Student: What surface does this 77-residue minibinder cover on its target, an Oceanobacillus hydrolase?

Target: MTEKNHYFVVVKEREIREIPVDDNEEEFEIIADDSELSAMRELFLNMKDHANTATSFIIKDPFDDRRADREREAYERNLQKVYRKIYELGTNGTKAKIRETGIIK

Starting binder: NEYEELMEKYAEIYIKKVIDGNDLSPEEREKWKKRALFMMEVFMFKGKETGDLEKYLEIFIELAKKLAKKFGVDLDQ

This is the structural model for those sequences.
């Protein structure tokens, strides 16, 4: 049995907090072991890498409509993966919040 | 943060003046709105990651102006 701990995911900041912070950021409480936490961190690293590629493309060639659609779709897929993982690991409160938004199927 | 708020405000201005202000099909309008929001999101994240939100706000505004000109809109007014 692997040890599970409570974490607080802030999607907007790509941040995983060990202690909740009373600020204006939306926190999604999850319960995860080390492997599950690493999977969440990997998803955020993938989003970071894609954001670097996307900003470089947008600056160089802002009128390439086909490339822009591909990059936006990739961003949306990556974000969907993050919310699905948060849902999977989330508390009942987190699951309810995500269901209300309709962000995932 | 004032730069985050400014970036959000510029995205709203672009959507209202350029996308909602032009004769686009509903499908094209939705595509361009999604693209504007996508640009805002990745530039805001890049600004936060690098600690230089002002730089990426300036780049975002310049790109919005370039794209607006393609629709015949001057955002400096």
């Amino acid at each position: 049995m692997t040890e599970k701990n409570h974490y607080f995911v802030v999607v907007k900041e790509r941040e995983i907090r060990e202690i909740p912070v009373d600020d204006n950021e939306e926190e999604f409480e999850i319960i995860a072991d080390d492997s599950e936490l690493s999977a969440m961190r990997e998803l955020f690293l993938n989003m970071k890498d894609h954001a670097n590629t996307a900003t470089s493309f947008i600056i160089k060639d802002p009128f390439d409509d086909r490339r822009a659609d591909r990059e936006r779709e990739a961003y949306e897929r990556n974000l969907q993966k993050v919310y699905r993982k948060i849902y999977e690991l989330g508390t009942n409160g987190t699951k309810a919040k995500i269901r209300e938004t309709g962000i995932i199927k | 943060n004032e730069y985050e708020e400014l970036m959000e405000k510029y995205a709203e201005i672009y959507i209202k003046k350029v996308i909602d202000g032009n004769d686009l099909s509903p499908e094209e309008r939705e595509k361009w709105k999604k693209r504007a929001l996508f640009m805002m999101e990745v530039f805001m994240f890049k600004g936060k990651e690098t600690g230089d939100l002002e730089k990426y706000l300036e780049i975002f505004i310049e790109l919005a102006k370039k794209l607006a000109k393609k629709f015949g809109v001057d955002l400096d007014q």

Tutor: A mostly helical patch, with Thr55, Ile58 and Ile59 amid charged and aromatic residues. All structures and effects here come from computer prediction, with nothing measured in a lab. Each variant mutates the template, the best binder so far.

Student: Do glutamate 41 to aspartate, valine 42 to threonine and leucine 67 to isoleucine improve binding, or are they liabilities?

Tutor: Neither; together they're predicted to be neutral. Asp41 gains bonds to target Arg14 and Tyr75, Thr42 adds target Ala51, and Ile67 keeps target Phe63, without net benefit.

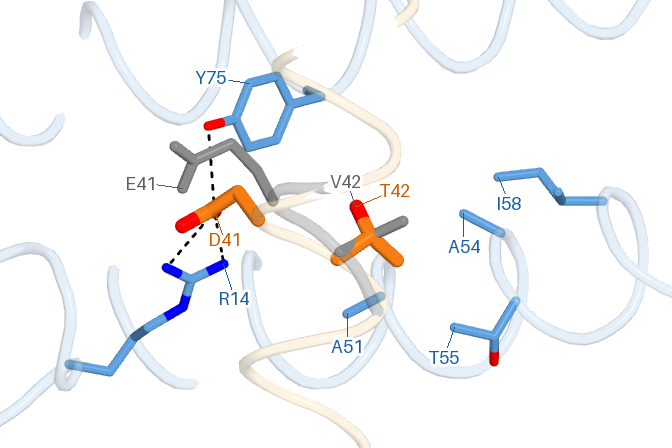
Valine 42 to threonine and glutamate 41 to aspartate (old gray, new orange) near target Arg14, Thr55 and Tyr75 (blue). Each close-up shows one of several predicted models, with close polar atoms joined by dashes; the discussion ignores those that don't recur across predictions.

Student: Would glutamate 49 to aspartate make the binder better?

Tutor: Probably, yes, and it becomes the template. The shorter acid keeps the salt bridge to target Lys48, while binder Lys46 settles against target Asn52, perhaps reflecting a closer fit.

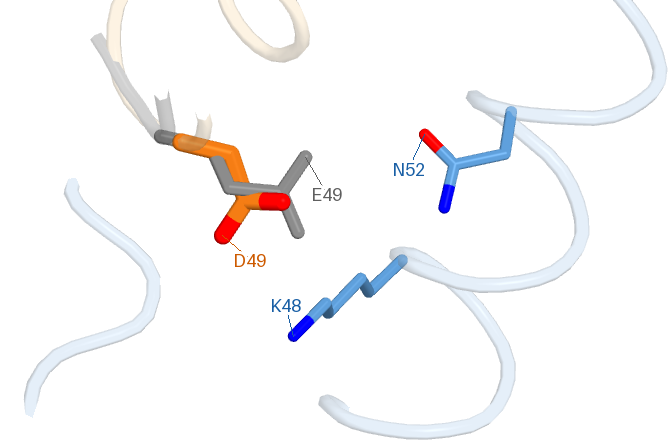
Glutamate 49 to aspartate, with target Lys48 and Asn52.

Student: Which direction does affinity move with leucine 63 to glutamine?

Tutor: Downward, in the prediction. Glutamine trades target Ile59 and Pro62 for Ile58; a polar amide probably suits this greasy patch poorly.

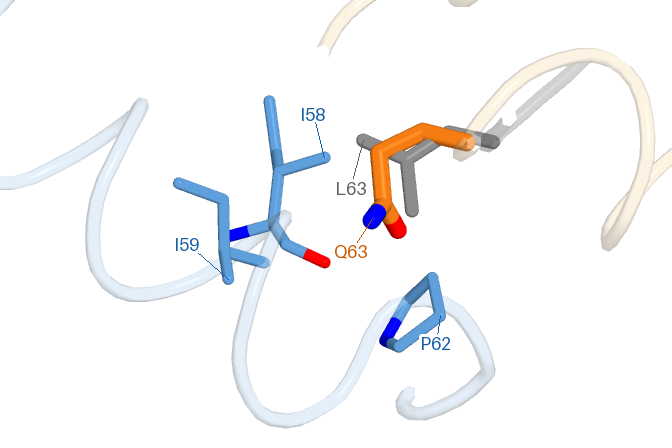
Leucine 63 to glutamine, with target Ile58, Ile59 and Pro62.

Student: Are lysine 34 to alanine, phenylalanine 43 to leucine and leucine 63 to aspartate expected to enhance or reduce affinity?

Tutor: To reduce it sharply. Ala34 removes a positive charge near target Arg72, but positions 43 and 63 largely let go of target Thr55, Ile58, Ile59 and Pro62. Lost hydrophobic packing likely dominates.

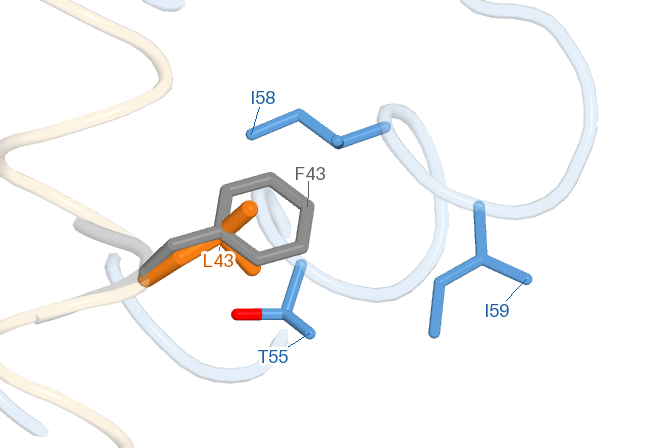
Phenylalanine 43 to leucine, with target Thr55, Ile58 and Ile59.

Student: Do glutamate 4 to asparagine, valine 42 to methionine and phenylalanine 45 to glutamine help or hurt?

Tutor: Neither, by the prediction. Asn4 removes an acid near target Glu13 and Met42 reaches more surface, but Gln45 loses target Arg14 and Lys48. These effects may cancel.

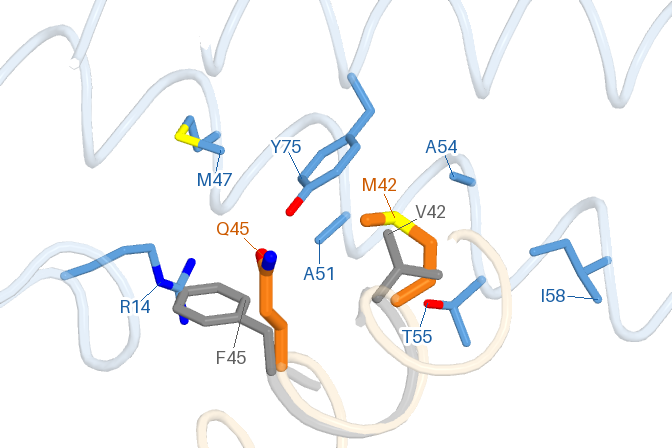
Valine 42 to methionine and phenylalanine 45 to glutamine, with target Arg14, Ala51 and Ile58.

Student: Would phenylalanine 38 to tyrosine, methionine 39 to phenylalanine and leucine 67 to arginine make it better?

Tutor: Probably, yes; all three enter the template. Tyr38's hydroxyl allows a hydrogen bond to target His50, and Phe39 adds target Ala68 to Ile58. Arg67 keeps target Phe63 while bonding to Asp65 and the Pro62 backbone. No single mutation can claim the credit.

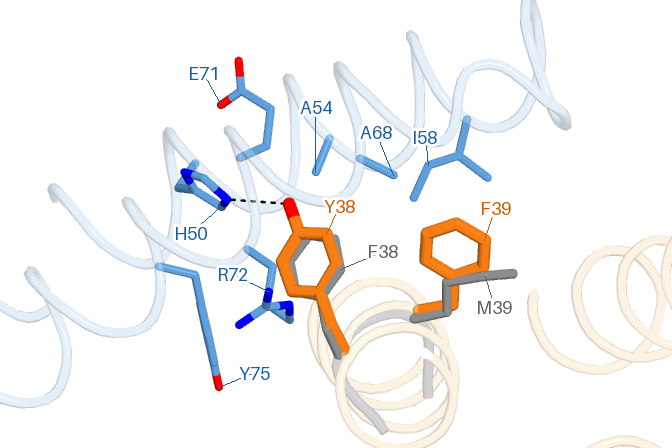
Phenylalanine 38 to tyrosine and methionine 39 to phenylalanine, with target His50, Ile58 and Ala68.

Student: Where does affinity go with valine 42 to asparagine, phenylalanine 45 to leucine and lysine 46 to arginine?

Tutor: Steeply downward, as modelled. Arg46 still bonds to target Asn52, but Asn42 and Leu45 both leave target Ala51, and binder Tyr38 loses target His50. A new hydrogen bond from Asn42 to target Thr55 apparently cannot compensate.

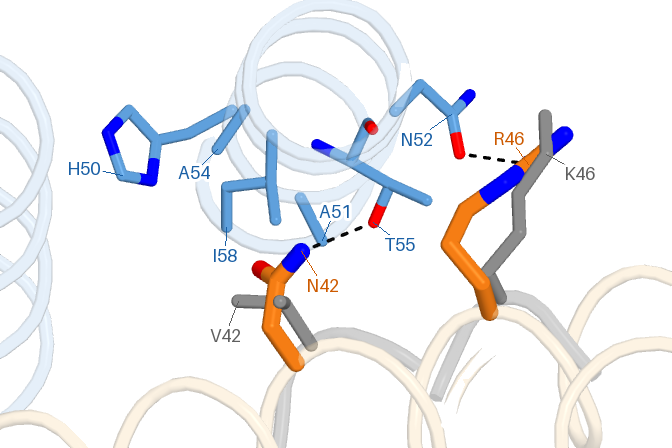
Valine 42 to asparagine and lysine 46 to arginine, with target Ala51, Asn52 and Thr55.

Student: Are phenylalanine 43 to alanine, lysine 46 to leucine and arginine 67 to valine expected to be enhancing or reducing?

Tutor: Strongly reducing. Ala43 is too small to reach the target's isoleucines, and the hydrocarbon side chains at 46 and 67 forfeit the bonds to target Asn52, Pro62 and Asp65.

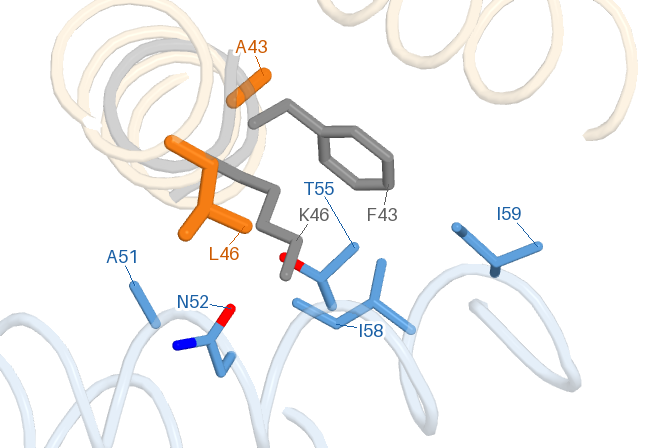
Lysine 46 to leucine and phenylalanine 43 to alanine, with target Asn52, Ile58 and Ile59.

Student: Are arginine 35 to histidine, lysine 46 to glutamine and lysine 70 to glutamate assets or liabilities?

Tutor: Together, a predicted liability. Gln46 preserves the bond to target Asn52, but His35 replaces salt bridges to target Asp65 and Asp69 with a hydrogen bond to the latter, and Glu70 slips from target Phe63.

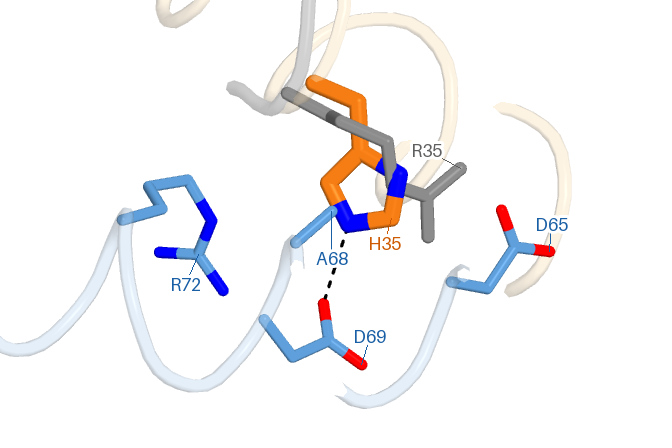
Arginine 35 to histidine, with target Asp65 and Asp69.

Student: Would glutamate 41 to leucine, valine 42 to alanine and lysine 70 to tryptophan improve it?

Tutor: Probably not; it looks far worse, with no reliable placement on the target. Valine's fit against target Ala51, Ala54 and Thr55 may be missed, but the cause stays uncertain.

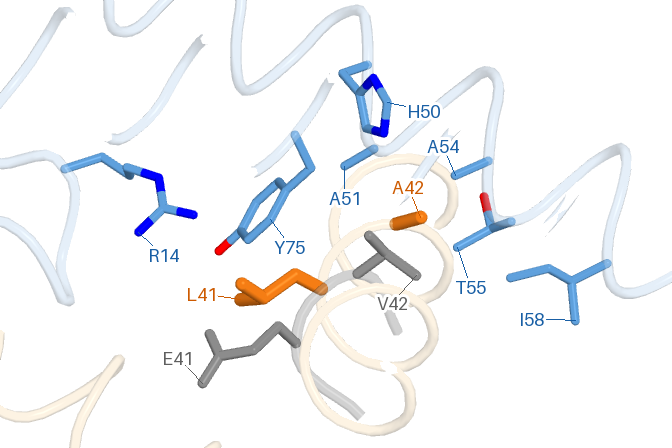
Valine 42 to alanine and glutamate 41 to leucine, overlaid on the template's pose near target Ala51, Thr55 and Tyr75.

Student: Which way does affinity move with arginine 35 to glutamine?

Tutor: It's predicted to stay put, so arginine remains. The salt bridges go, but glutamine hydrogen-bonds to target Asp65, suggesting charge is dispensable here.

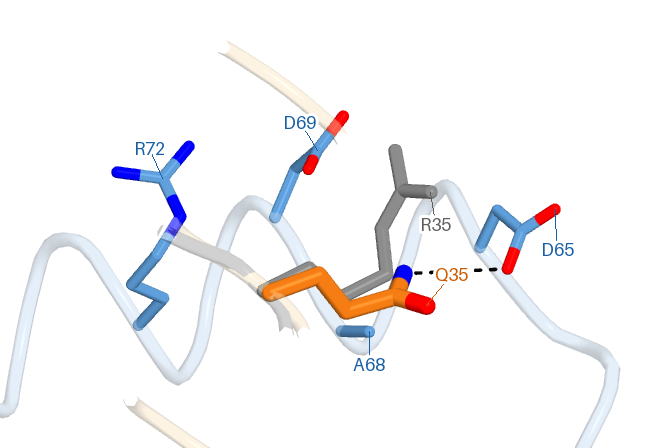
Arginine 35 to glutamine, with target Asp65 and Asp69.

Student: Are lysine 31 to threonine, phenylalanine 45 to methionine and aspartate 49 to glutamate expected to enhance or reduce affinity?

Tutor: To enhance it, giving a new template. Flexible Met45 exchanges target Lys48 for Met47 and Tyr75, Glu49 keeps its salt bridge, and Thr31 withdraws from target Asp69. Binder Glu4 and Glu8 also pair with target Lys12. Since aspartate 49 helped alone, the combination may succeed despite that reversal.

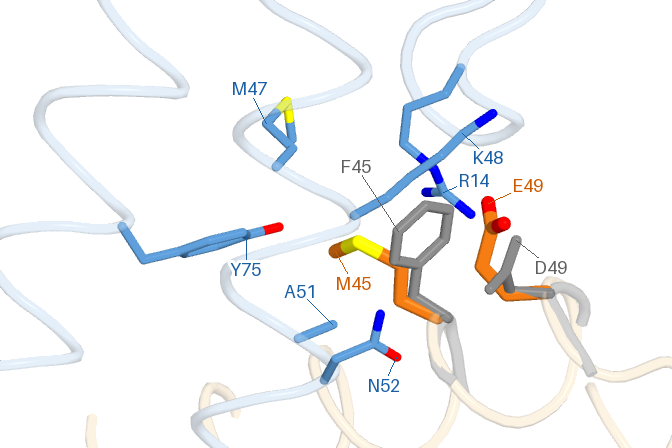
Phenylalanine 45 to methionine and aspartate 49 to glutamate, with target Met47, Lys48 and Tyr75.

Student: Do phenylalanine 39 to valine, phenylalanine 43 to threonine and leucine 63 to tryptophan help or hinder?

Tutor: They're predicted to hinder. Trp63 retains leucine's partners, but Val39 loses target Ala68 and Thr43 loses target Ile58 and Ile59. Smaller side chains probably underfill the interface.

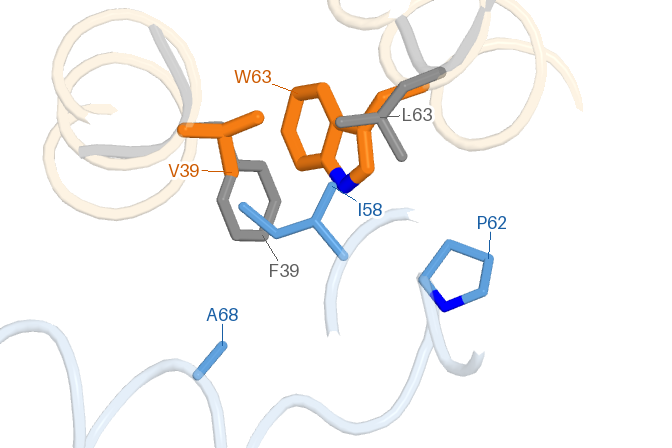
Leucine 63 to tryptophan and phenylalanine 39 to valine, with target Ile58, Pro62 and Ala68.

Student: Would tyrosine 38 to phenylalanine, glutamate 41 to aspartate and arginine 67 to lysine make it better?

Tutor: Probably not; it looks much worse. Phe38 lacks the hydroxyl for target His50, Asp41 finds no lasting partner, and Lys67 keeps its polar bonds but leaves target Phe63.

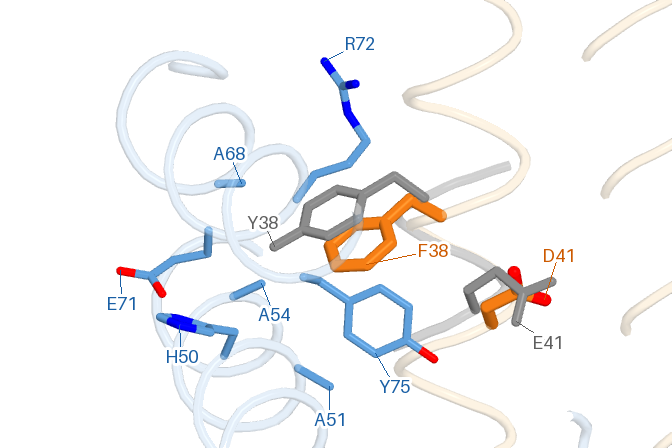
Tyrosine 38 to phenylalanine and glutamate 41 to aspartate, with target His50, Arg72 and Tyr75.

Student: Which direction does affinity take with glutamate 41 to tyrosine, glutamate 49 to arginine and arginine 67 to glutamine?

Tutor: Far downward, by prediction, and no trustworthy complex emerges. Arg49 might repel target Lys48, and Gln67 cannot form a salt bridge with target Asp65, but that is only inference.

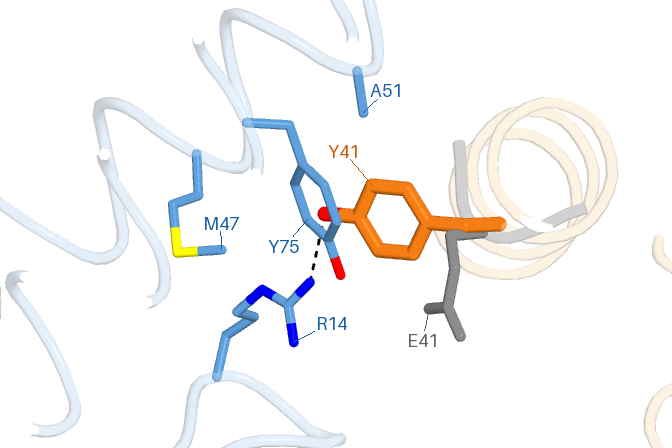
Glutamate 41 to tyrosine, with target Arg14 and Tyr75.

Student: Is tyrosine 38 to asparagine expected to be enhancing or reducing?

Tutor: Severely reducing; the binder's position becomes uncertain. Tyrosine lies against target His50, Glu71, Arg72 and Tyr75, a space a short amide presumably cannot fill.

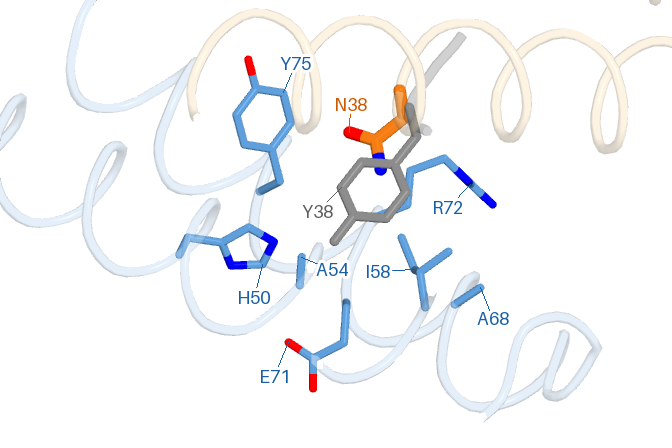
Tyrosine 38 to asparagine, overlaid on the template's pose near target His50, Glu71, Arg72 and Tyr75.

Student: Does arginine 35 to asparagine improve binding, or is it a liability?

Tutor: It's a predicted liability. Asparagine bonds to target Asp69 and Arg72 but misses Asp65, which the longer glutamine reaches.

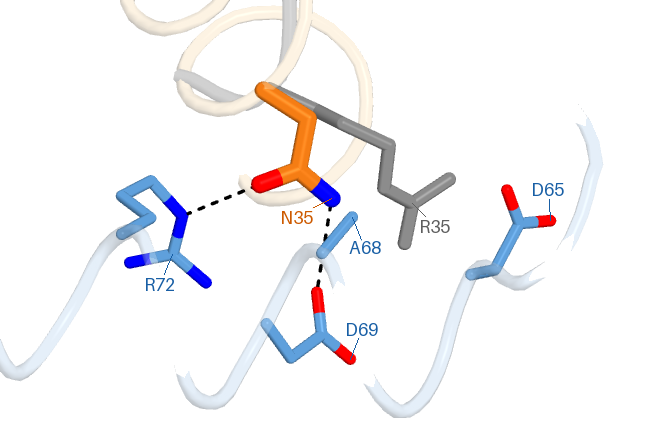
Arginine 35 to asparagine, with target Asp65, Asp69 and Arg72.

Student: Would arginine 35 to alanine make the binder better?

Tutor: Probably not; it looks worse. Alanine loses both target aspartates and only grazes Arg72, again suggesting that bonding to Asp65 matters.

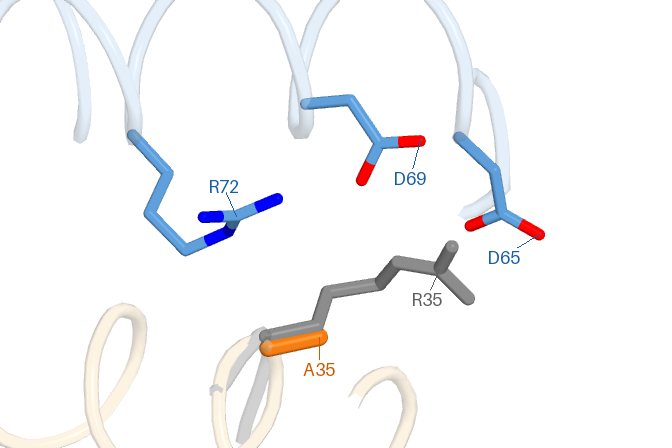
Arginine 35 to alanine, with target Asp65, Asp69 and Arg72.

Student: Which design comes out best?

Tutor: The template carrying Thr31, Tyr38, Phe39, Met45 and Arg67, with Glu49 restored. It is confidently modelled and predicted to bind far better than the start.

Final binder: NEYEELMEKYAEIYIKKVIDGNDLSPEERETWKKRALYFMEVFMMKGKETGDLEKYLEIFIELAKKRAKKFGVDLDQ

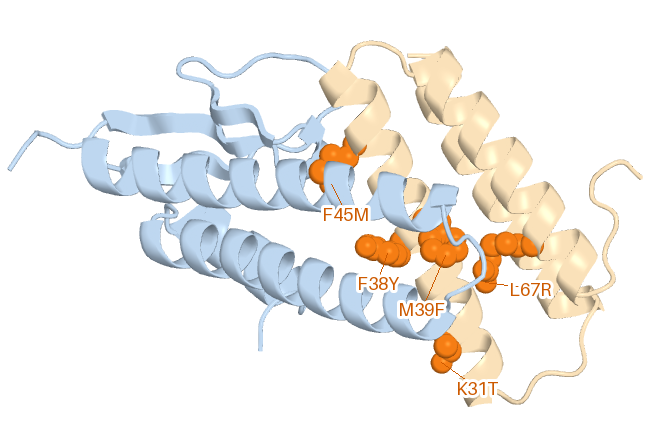
The final complex, target pale blue and binder pale orange, with side chains differing from the start as orange spheres.

Student: So what does this target want?

Tutor: The predictions favor a hydrophobic center: binder Phe39, Val42, Phe43 and Leu63 over the target's Ala51-to-Pro62 stretch and Ala68, with Met45 beside target Met47. At 38 they favor an aromatic ring, preferably tyrosine for target His50.

Around that, they favor a long polar side chain at 35 and arginine at 67 for target Asp65, a hydrogen-bond donor at 46 for target Asn52, and an acid at 49 for target Lys48. They disfavor shortening 35 or 38, making 63 polar and, on evidence from combined mutations only, shrinking 39 or 43 or reversing the charge at 49.